A tryptophan, carried on a strand beside a group of helices, is the most distinctive residue at this site on the target, an HTH arsR-type domain-containing protein. The binder is a 78-residue miniprotein with three helices. All structures here are computed models, so read every effect on binding as a prediction rather than a measurement.

Target sequence: MSKQELPLVDAGQACCAPLVCAPLTEAEAGELAPLFKAIGDPVRLRLLSLIACHEGGEACVCDLTDAFELTPPTISHHLKVLKQAGLIDSQRRGTWVYYWLNPGVLERLSAVLGPRALVSA

Starting binder sequence: SDINRIIIDIVFGSEEAFSEAKSESVKEARKLAKEEGEEEGGEEGERELQELEEEIEMILLAYYKKALRAKIRAALAS

In silico complex, binder last:
């Protein structure tokens, strides 16, 4: 027997409240949770911010190493976690590697924490 | 590529010393991944190791390229 979706919430009464927004489905939560897990680290959060704020939306690995007093293996580990989660991608251009945020990823993250479309009952 | 060879020669002293530094950095990165509960295994684990080695090589060269440029600027200013 499949489980029903989340119950409706009554703003004034606990048992009969209608939903005022669309809660996450199990599938949506499963897709988003790895993204939050990947950014749930201070260094990785700063790395994402740094990449996002660079002119042109791309950061060279040298810019990223400049921002931190971390060793190369530590920076490499954090970049790998972000890339495997689908938050960033990279490309080798000659002797340098460039990193950028995958399109729409910030919108996906903010949609969970900000206003979502209301569900009309 | 020419700057990368210079970094290897001046900063590390030899190709062998650079390879050793890379190997130690790979070991450390894998230790960090293990501490975060990441799993290794099979052909995907082997491909991930190759990608890690390549990325660490590029990061090492970028890290020390900046240090080398600073040393050259200091020497020319004196």
């Amino acid at each position: 027997m499949s489980k029903q979706e989340l119950p409706l919430v009554d703003a004034g009464q606990a048992c009969c409240a209608p939903l005022v927004c669309a809660p996450l489905t199990e599938a949506e939560a499963g897709e988003l949770a790895p993204l939050f897990k990947a950014i749930g680290d201070p260094v990785r959060l700063r790395l994402l911010s740094l990449i996002a704020c660079h002119e042109g939306g791309e950061a060279c690995v040298c810019d990223l190493t400049d921002a931190f007093e971390l060793t190369p293996p530590t920076i490499s580990h954090h970049l790998k976690v972000l890339k495997q989660a689908g938050l960033i991608d990279s490309q080798r251009r000659g002797t340098w590697v460039y990193y950028w945020l995958n399109p729409g990823v910030l919108e996906r993250l903010s949609a969970v924490l900000g206003p979502r479309a209301l569900v009309s009952a | 590529s020419d700057i990368n060879r210079i970094i290897i020669d001046i900063v590390f002293g030899s190709e062998e010393a650079f390879s050793e530094a890379k190997s130690e950095s790979v070991k450390e990165a894998r230790k960090l991944a293990k501490e975060e509960g990441e799993e290794e295994g099979g052909e995907e684990g082997e491909r991930e190791l190759q990608e890690l080695e390549e990325e660490i090589e590029m990061i090492l060269l970028a890290y020390y390229k900046k240090a080398l440029r600073a040393k050259i600027r200091a020497a020319l200013a004196s």

Replacements are always in the binder. Each candidate is built from, and compared with, the parent sequence, meaning the best design so far.

What happens with p.Ser25Tyr in helix 2 and p.Ile59Tyr in helix 3? The candidate is predicted to bind worse and is dropped. In the parent sequence, Ser25 rests against target Pro73, and Ile59 fits among target Val61, Pro72 and Ser76. Tyrosine rings may crowd these spots, but no reliable model of the new complex confirms this.

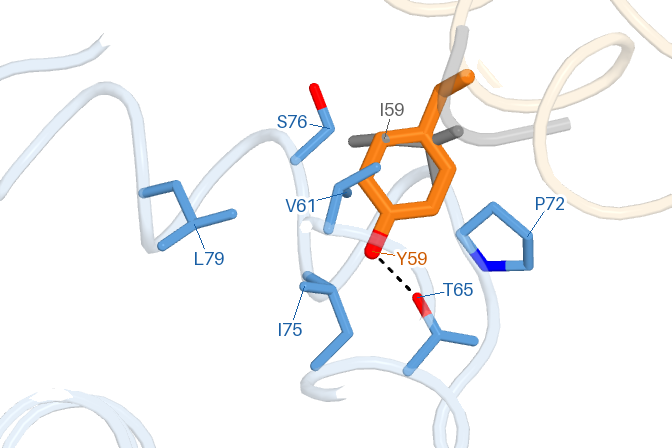
The p.Ile59Tyr replacement, with the old side chain gray, the new one orange, and target residues including Val61, Pro72 and Ser76 blue. In every panel, a dashed line is a polar contact in that particular model; the text counts only contacts that most of the models share.

How do p.Glu48Arg and p.Leu60Phe, both in helix 3, fare? They underperform in silico and are not kept. Glu48 originally grazes target Lys80 and Gln84, while Leu60 lies against target Pro72. Arginine could repel the lysine, or phenylalanine could fit poorly over the proline, though the candidate's placement is uncertain.

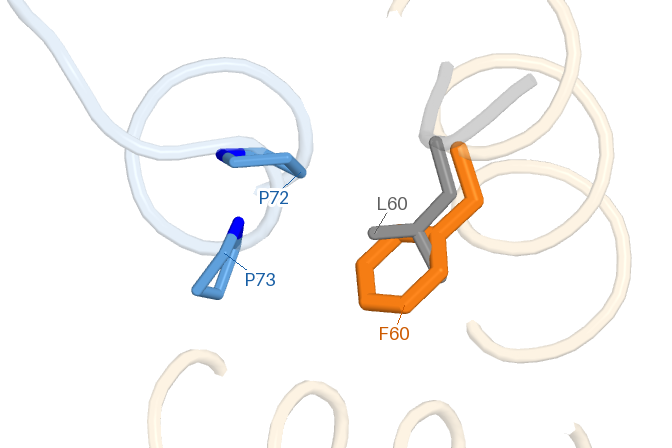
The p.Leu60Phe replacement beside target Pro72 and Pro73.

What follows from combining p.Ser25Lys and p.Leu32Ile in helix 2 with p.Ile56Tyr in helix 3? Predicted binding is worse, so the parent sequence stays. The original residues touch target Pro73, Thr74 with His77, and Ser76, respectively. Added bulk or altered branching may spoil the fit along this target helix, but the new contacts cannot be assigned.

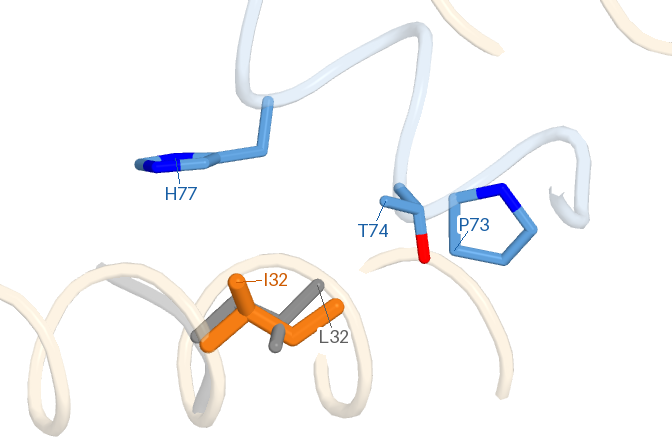
The p.Leu32Ile replacement with target Pro73, Thr74 and His77.

How does the binder respond to p.Ala33Met in helix 2, with p.Ile56Met and p.Lys66Arg in helix 3? It is predicted to bind far better, and this candidate becomes the parent sequence. Ala33 hardly reaches target His77, whereas Met33 lies across target His77, Lys80 and Val81. Met56 keeps the contact with target Ser76 and adds Pro72, and Arg66 preserves the salt bridge to target Asp66. Elsewhere, binder Glu55 trades a hydrogen bond with target Tyr99 for a salt bridge with Lys83. Long, flexible methionines plausibly fill unused space, although no single replacement can take the credit.

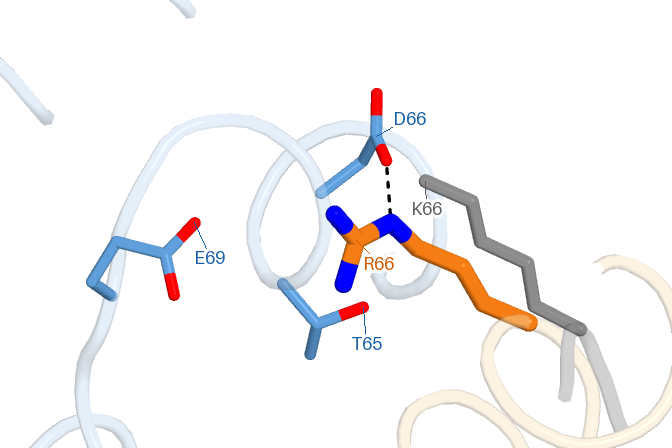
The p.Lys66Arg replacement near target Thr65, Asp66 and Glu69.

What is the effect of p.Met33Gln together with p.Tyr63Ile and p.Arg66Lys in helix 3? This candidate underperforms by a wide margin in silico and is discarded. Glutamine is more polar than the methionine covering target His77, Lys80 and Val81. Isoleucine removes a ring from target Pro72, and lysine retains the charge that pairs with target Asp66. Lost nonpolar packing is a reasonable guess, since no dependable bound arrangement emerges.

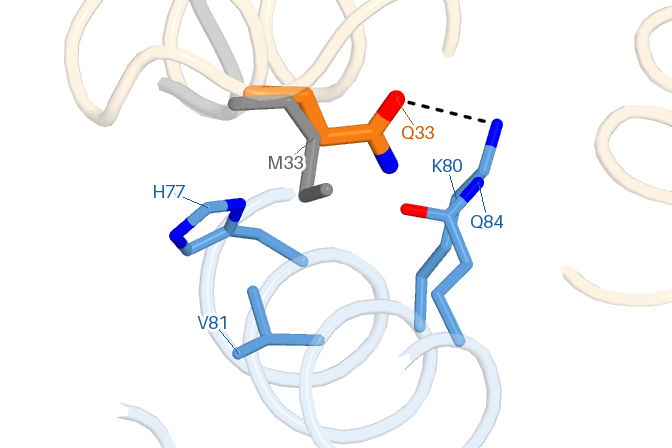
The p.Met33Gln replacement with target His77, Lys80, Val81 and Gln84.

Where do p.Ser25Asp, p.Glu57Asp and p.Ile59Val leave the design? It is predicted to bind far worse, and none is retained. Glu57, in helix 3, has no consistent target partner in the parent sequence. Asp25 would bring a charge beside target Pro73, and Val59 offers one less carbon to target Val61, Pro72 and Ser76. Either could matter, but the modelled complex is too uncertain to tell.

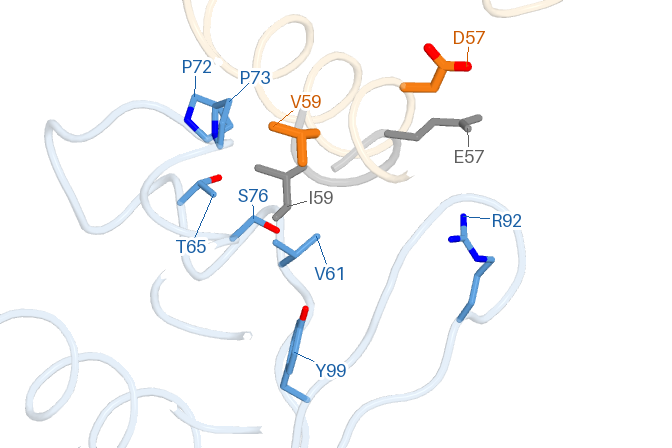
The p.Ile59Val and p.Glu57Asp replacements, with target residues including Val61, Pro72, Ser76 and Arg92.

What comes of p.Glu48Asn and p.Ala70Arg, far apart along helix 3? The candidate outperforms the parent sequence in silico and takes its place. Asn48 gives up glutamate's salt bridge to target Lys80 and only brushes Lys80 and Gln84. Arg70 forms a salt bridge to target Glu69, where alanine has no lasting contact. Binder Arg69 takes over the bridge to target Asp66 from binder Arg66, which now hydrogen-bonds to the backbone of target Phe68. Extra positive charge seems to suit this acidic patch, though the two replacements are not separated.

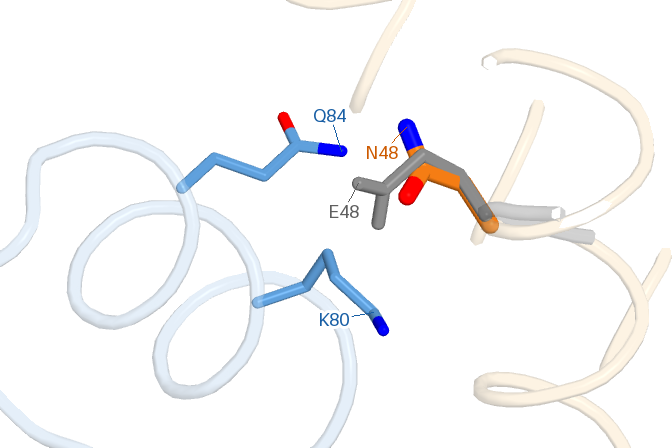
The p.Glu48Asn replacement beside target Lys80 and Gln84.

How does a candidate with p.Met33Ala and p.Glu36Asp in helix 2 compare? Its predicted binding is far worse, leaving the parent sequence in place. Ala33 loses target Lys80 and Val81 and scarcely meets His77. Asp36, like glutamate, forms a salt bridge to target Arg44 and both touches and hydrogen-bonds to target His77. The contacts point toward the missing methionine, although the shorter acid may also contribute.

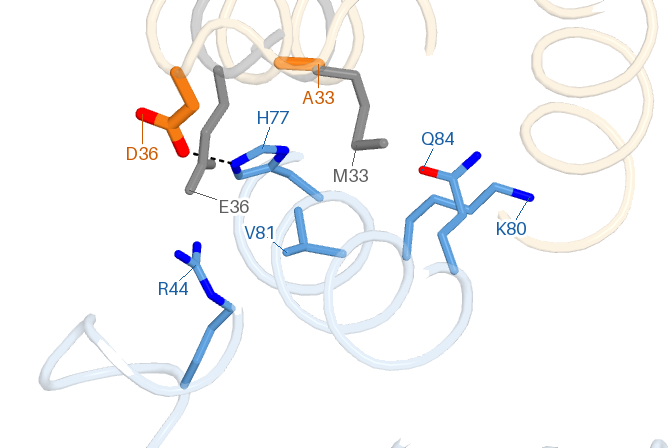
The p.Glu36Asp and p.Met33Ala replacements, with target residues including Arg44, His77, Lys80 and Val81.

What if p.Glu36Asp is paired with p.Met58Ala in helix 3? Predicted binding is about the same, and the parent sequence is kept. Asp36 holds on to target His77 but here lacks the bridge to Arg44. Met58 touches target Arg92, Thr95 and Val97, while Ala58 sits against target Trp96 and Val97. Binder Glu57 gains a salt bridge to target Arg92, and binder Asn4 a hydrogen bond to target Thr95. Gains and losses may cancel.

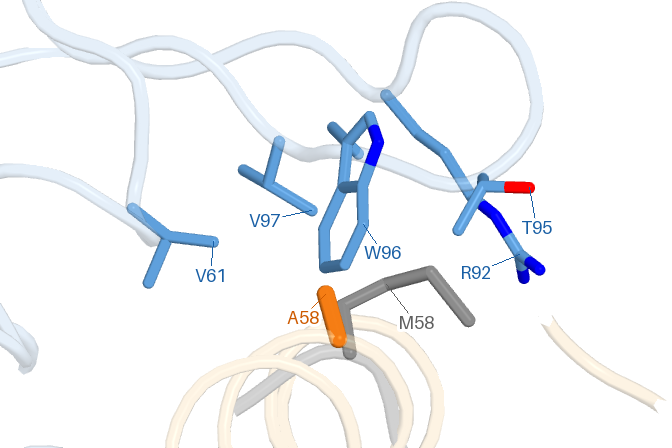
The p.Met58Ala replacement among target Val61, Arg92, Thr95, Trp96 and Val97.

What do p.Glu36Gln, p.Met56Ile and p.Ile59Tyr do together? They underperform heavily in silico and are set aside. Glutamine lacks the charge that pairs Glu36 with target Arg44, and the other replacements reshape side chains lying against target Pro72 and Ser76. The binder cannot be placed reliably, but a second loss involving Tyr59 is consistent with limited room there.

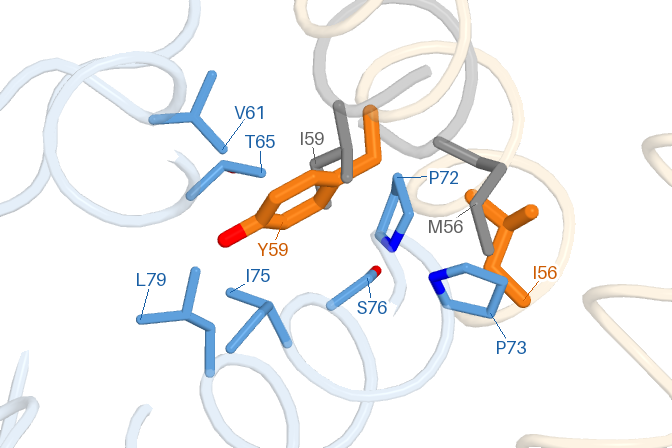
The p.Ile59Tyr and p.Met56Ile replacements, with target residues including Val61, Pro72 and Ser76.

How do p.Glu55Pro and p.Lys65Leu in helix 3 affect the design? The candidate is predicted to bind far worse and goes no further. Glu55 forms a salt bridge to target Lys83 and hydrogen bonds to target Ser90 and Tyr99, whereas Lys65 only skims target Trp96. Proline cannot supply those polar interactions and tends to disrupt helices. That makes it the likelier cause, although the new geometry is unresolved.

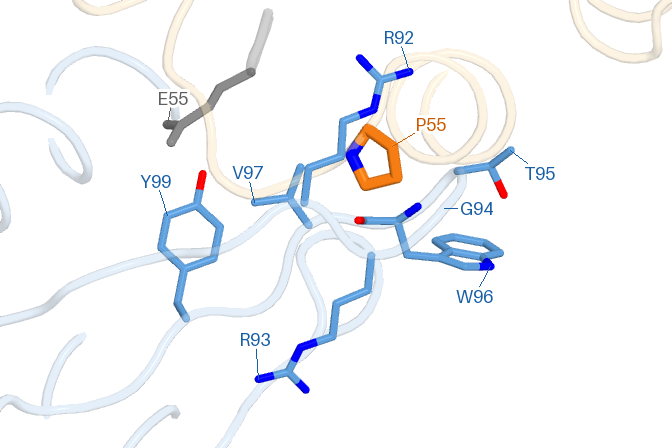
The p.Glu55Pro variant laid onto the parent sequence's pose, near target residues including Arg92, Trp96, Val97 and Tyr99.

What results from p.Asn4Ala in helix 1 together with p.Met58Ala? This pair is predicted to bind better and is carried forward as the parent sequence. Position 4 stays in marginal contact with target Thr95. Ala58 again exchanges target Arg92 and Thr95 for Trp96 while keeping Val97, and binder Glu57 again pairs with target Arg92. Binder Ser1 gains a hydrogen bond to target Thr95, and binder Glu55 settles against target Tyr99. The smaller residue at 58 may let the helix sit more snugly on the strands, but it is never tested alone.

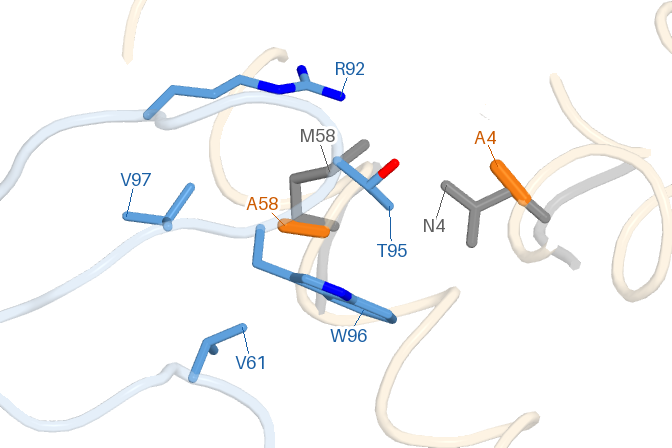
The p.Met58Ala and p.Asn4Ala replacements, with target residues including Arg92, Thr95, Trp96 and Val97.

How does p.Ile3Met in helix 1 fare alongside p.Asn48Asp and p.Leu52Thr in helix 3? The candidate roughly matches the parent sequence in silico and is not adopted. Position 3 stays at the fringe of target Trp96. In this parent sequence, Asn48 leans on target Lys80 and makes a backbone hydrogen bond to it, while Asp48 hardly reaches it. Thr52 hydrogen-bonds to that lysine, which Leu52 only grazes. This may offset the losses, which include the salt bridge from binder Glu51 to the same lysine.

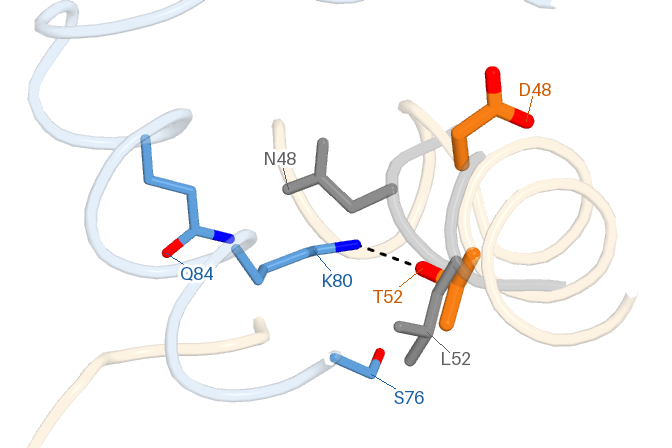
The p.Asn48Asp and p.Leu52Thr replacements near target Ser76, Lys80 and Gln84.

What happens when p.Ala21Val in helix 2 accompanies p.Glu55Gln? Predicted binding is essentially unchanged, so the parent sequence stands. Neither residue at position 21 engages the target steadily. Gln55 keeps the hydrogen bond to target Ser90 but loses the bridge to Lys83 and the contacts with Val97 and Tyr99. The charge at binder position 55 therefore appears dispensable.

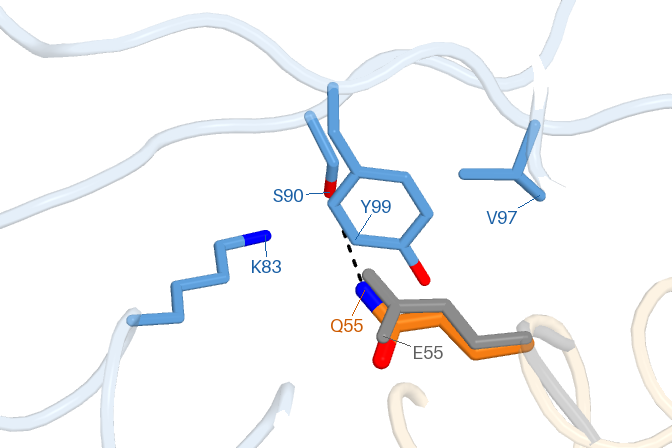
The p.Glu55Gln replacement with target Lys83, Ser90, Val97 and Tyr99.

What is the outcome of p.Asn48His with p.Leu61Met, both in helix 3? In silico the candidate underperforms sharply, and it is dropped. His48 retains asparagine's contacts with target Lys80 and adds a hydrogen bond to Gln84. Met61 keeps target Trp96 and adds Thr95. These contacts do not explain the loss.

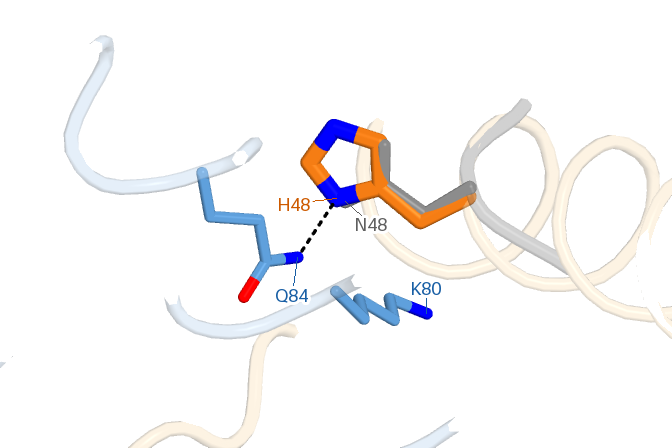
The p.Asn48His replacement beside target Lys80 and Gln84.

How do p.Leu32Ser, p.Asn48Tyr and p.Ala58Met perform together? The candidate is predicted to bind far worse and is not kept. Ser32 still meets target His77, but has less nonpolar surface than leucine. Tyr48 lies against target Lys80 and Gln84 without the backbone hydrogen bond. Met58 swaps target Trp96 for Arg92, and binder Glu57 loses its bridge to that arginine, suggesting that methionine gets in the way. Binder Met33 also loses target Lys80, and the cost may be shared among the replacements.

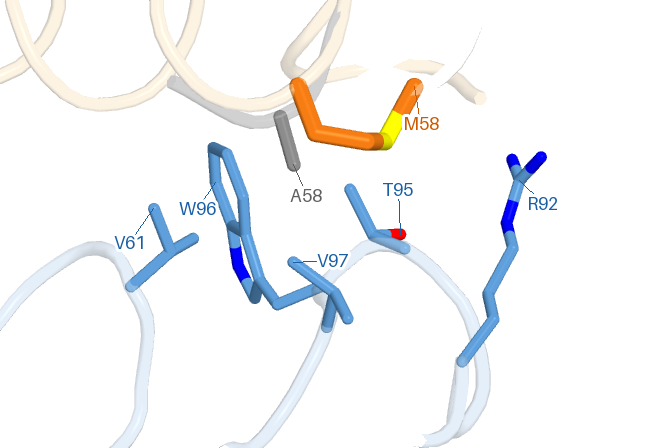
The p.Ala58Met replacement among target Val61, Arg92, Thr95, Trp96 and Val97.

The best design overall carries p.Asn4Ala, p.Ala33Met, p.Glu48Asn, p.Ile56Met, p.Met58Ala, p.Lys66Arg and p.Ala70Arg. It is predicted to bind far better than the starting binder, and its interface is modelled with confidence.

Final binder sequence: SDIARIIIDIVFGSEEAFSEAKSESVKEARKLMKEEGEEEGGEEGERNLQELEEEMEAILLAYYKRALRRKIRAALAS

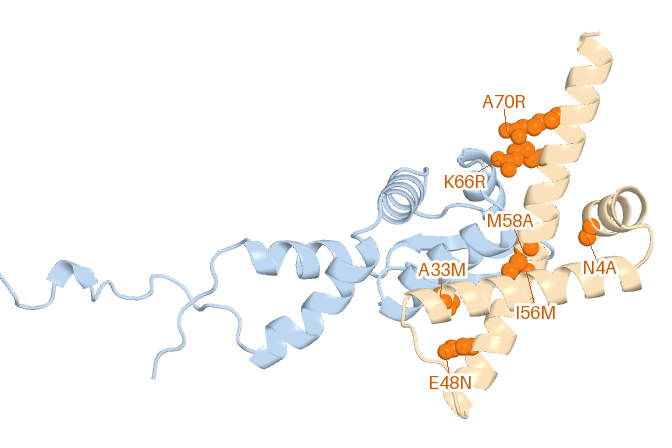
The whole final complex, with the target pale blue, the binder pale orange, and side chains that differ from the start as orange spheres.

For this target, the predictions favor close, largely nonpolar packing along the helix running from its Pro72 to Val81. Binder Leu32 and Met33 cover target His77, while binder Met56, Ile59, Leu60 and Tyr63 surround target Pro72. Small binder residues appear suitable at 25, against target Pro73, and at 58, against target Trp96 and Val97. Around this core, the favored design matches charges: binder Glu36 meets target Arg44, binder Glu57 meets target Arg92, and binder Arg66 and Arg70 face target Asp66 and Glu69. Binder position 55 accepts glutamate or glutamine, and 48 accepts asparagine or aspartate.

The predictions disfavor binders with alanine or glutamine at 33, tyrosine or valine at 59, proline at 55, bulky or charged residues at 25, and arginine or aromatic rings at 48. Because every candidate combines replacements, each of these preferences remains an inference.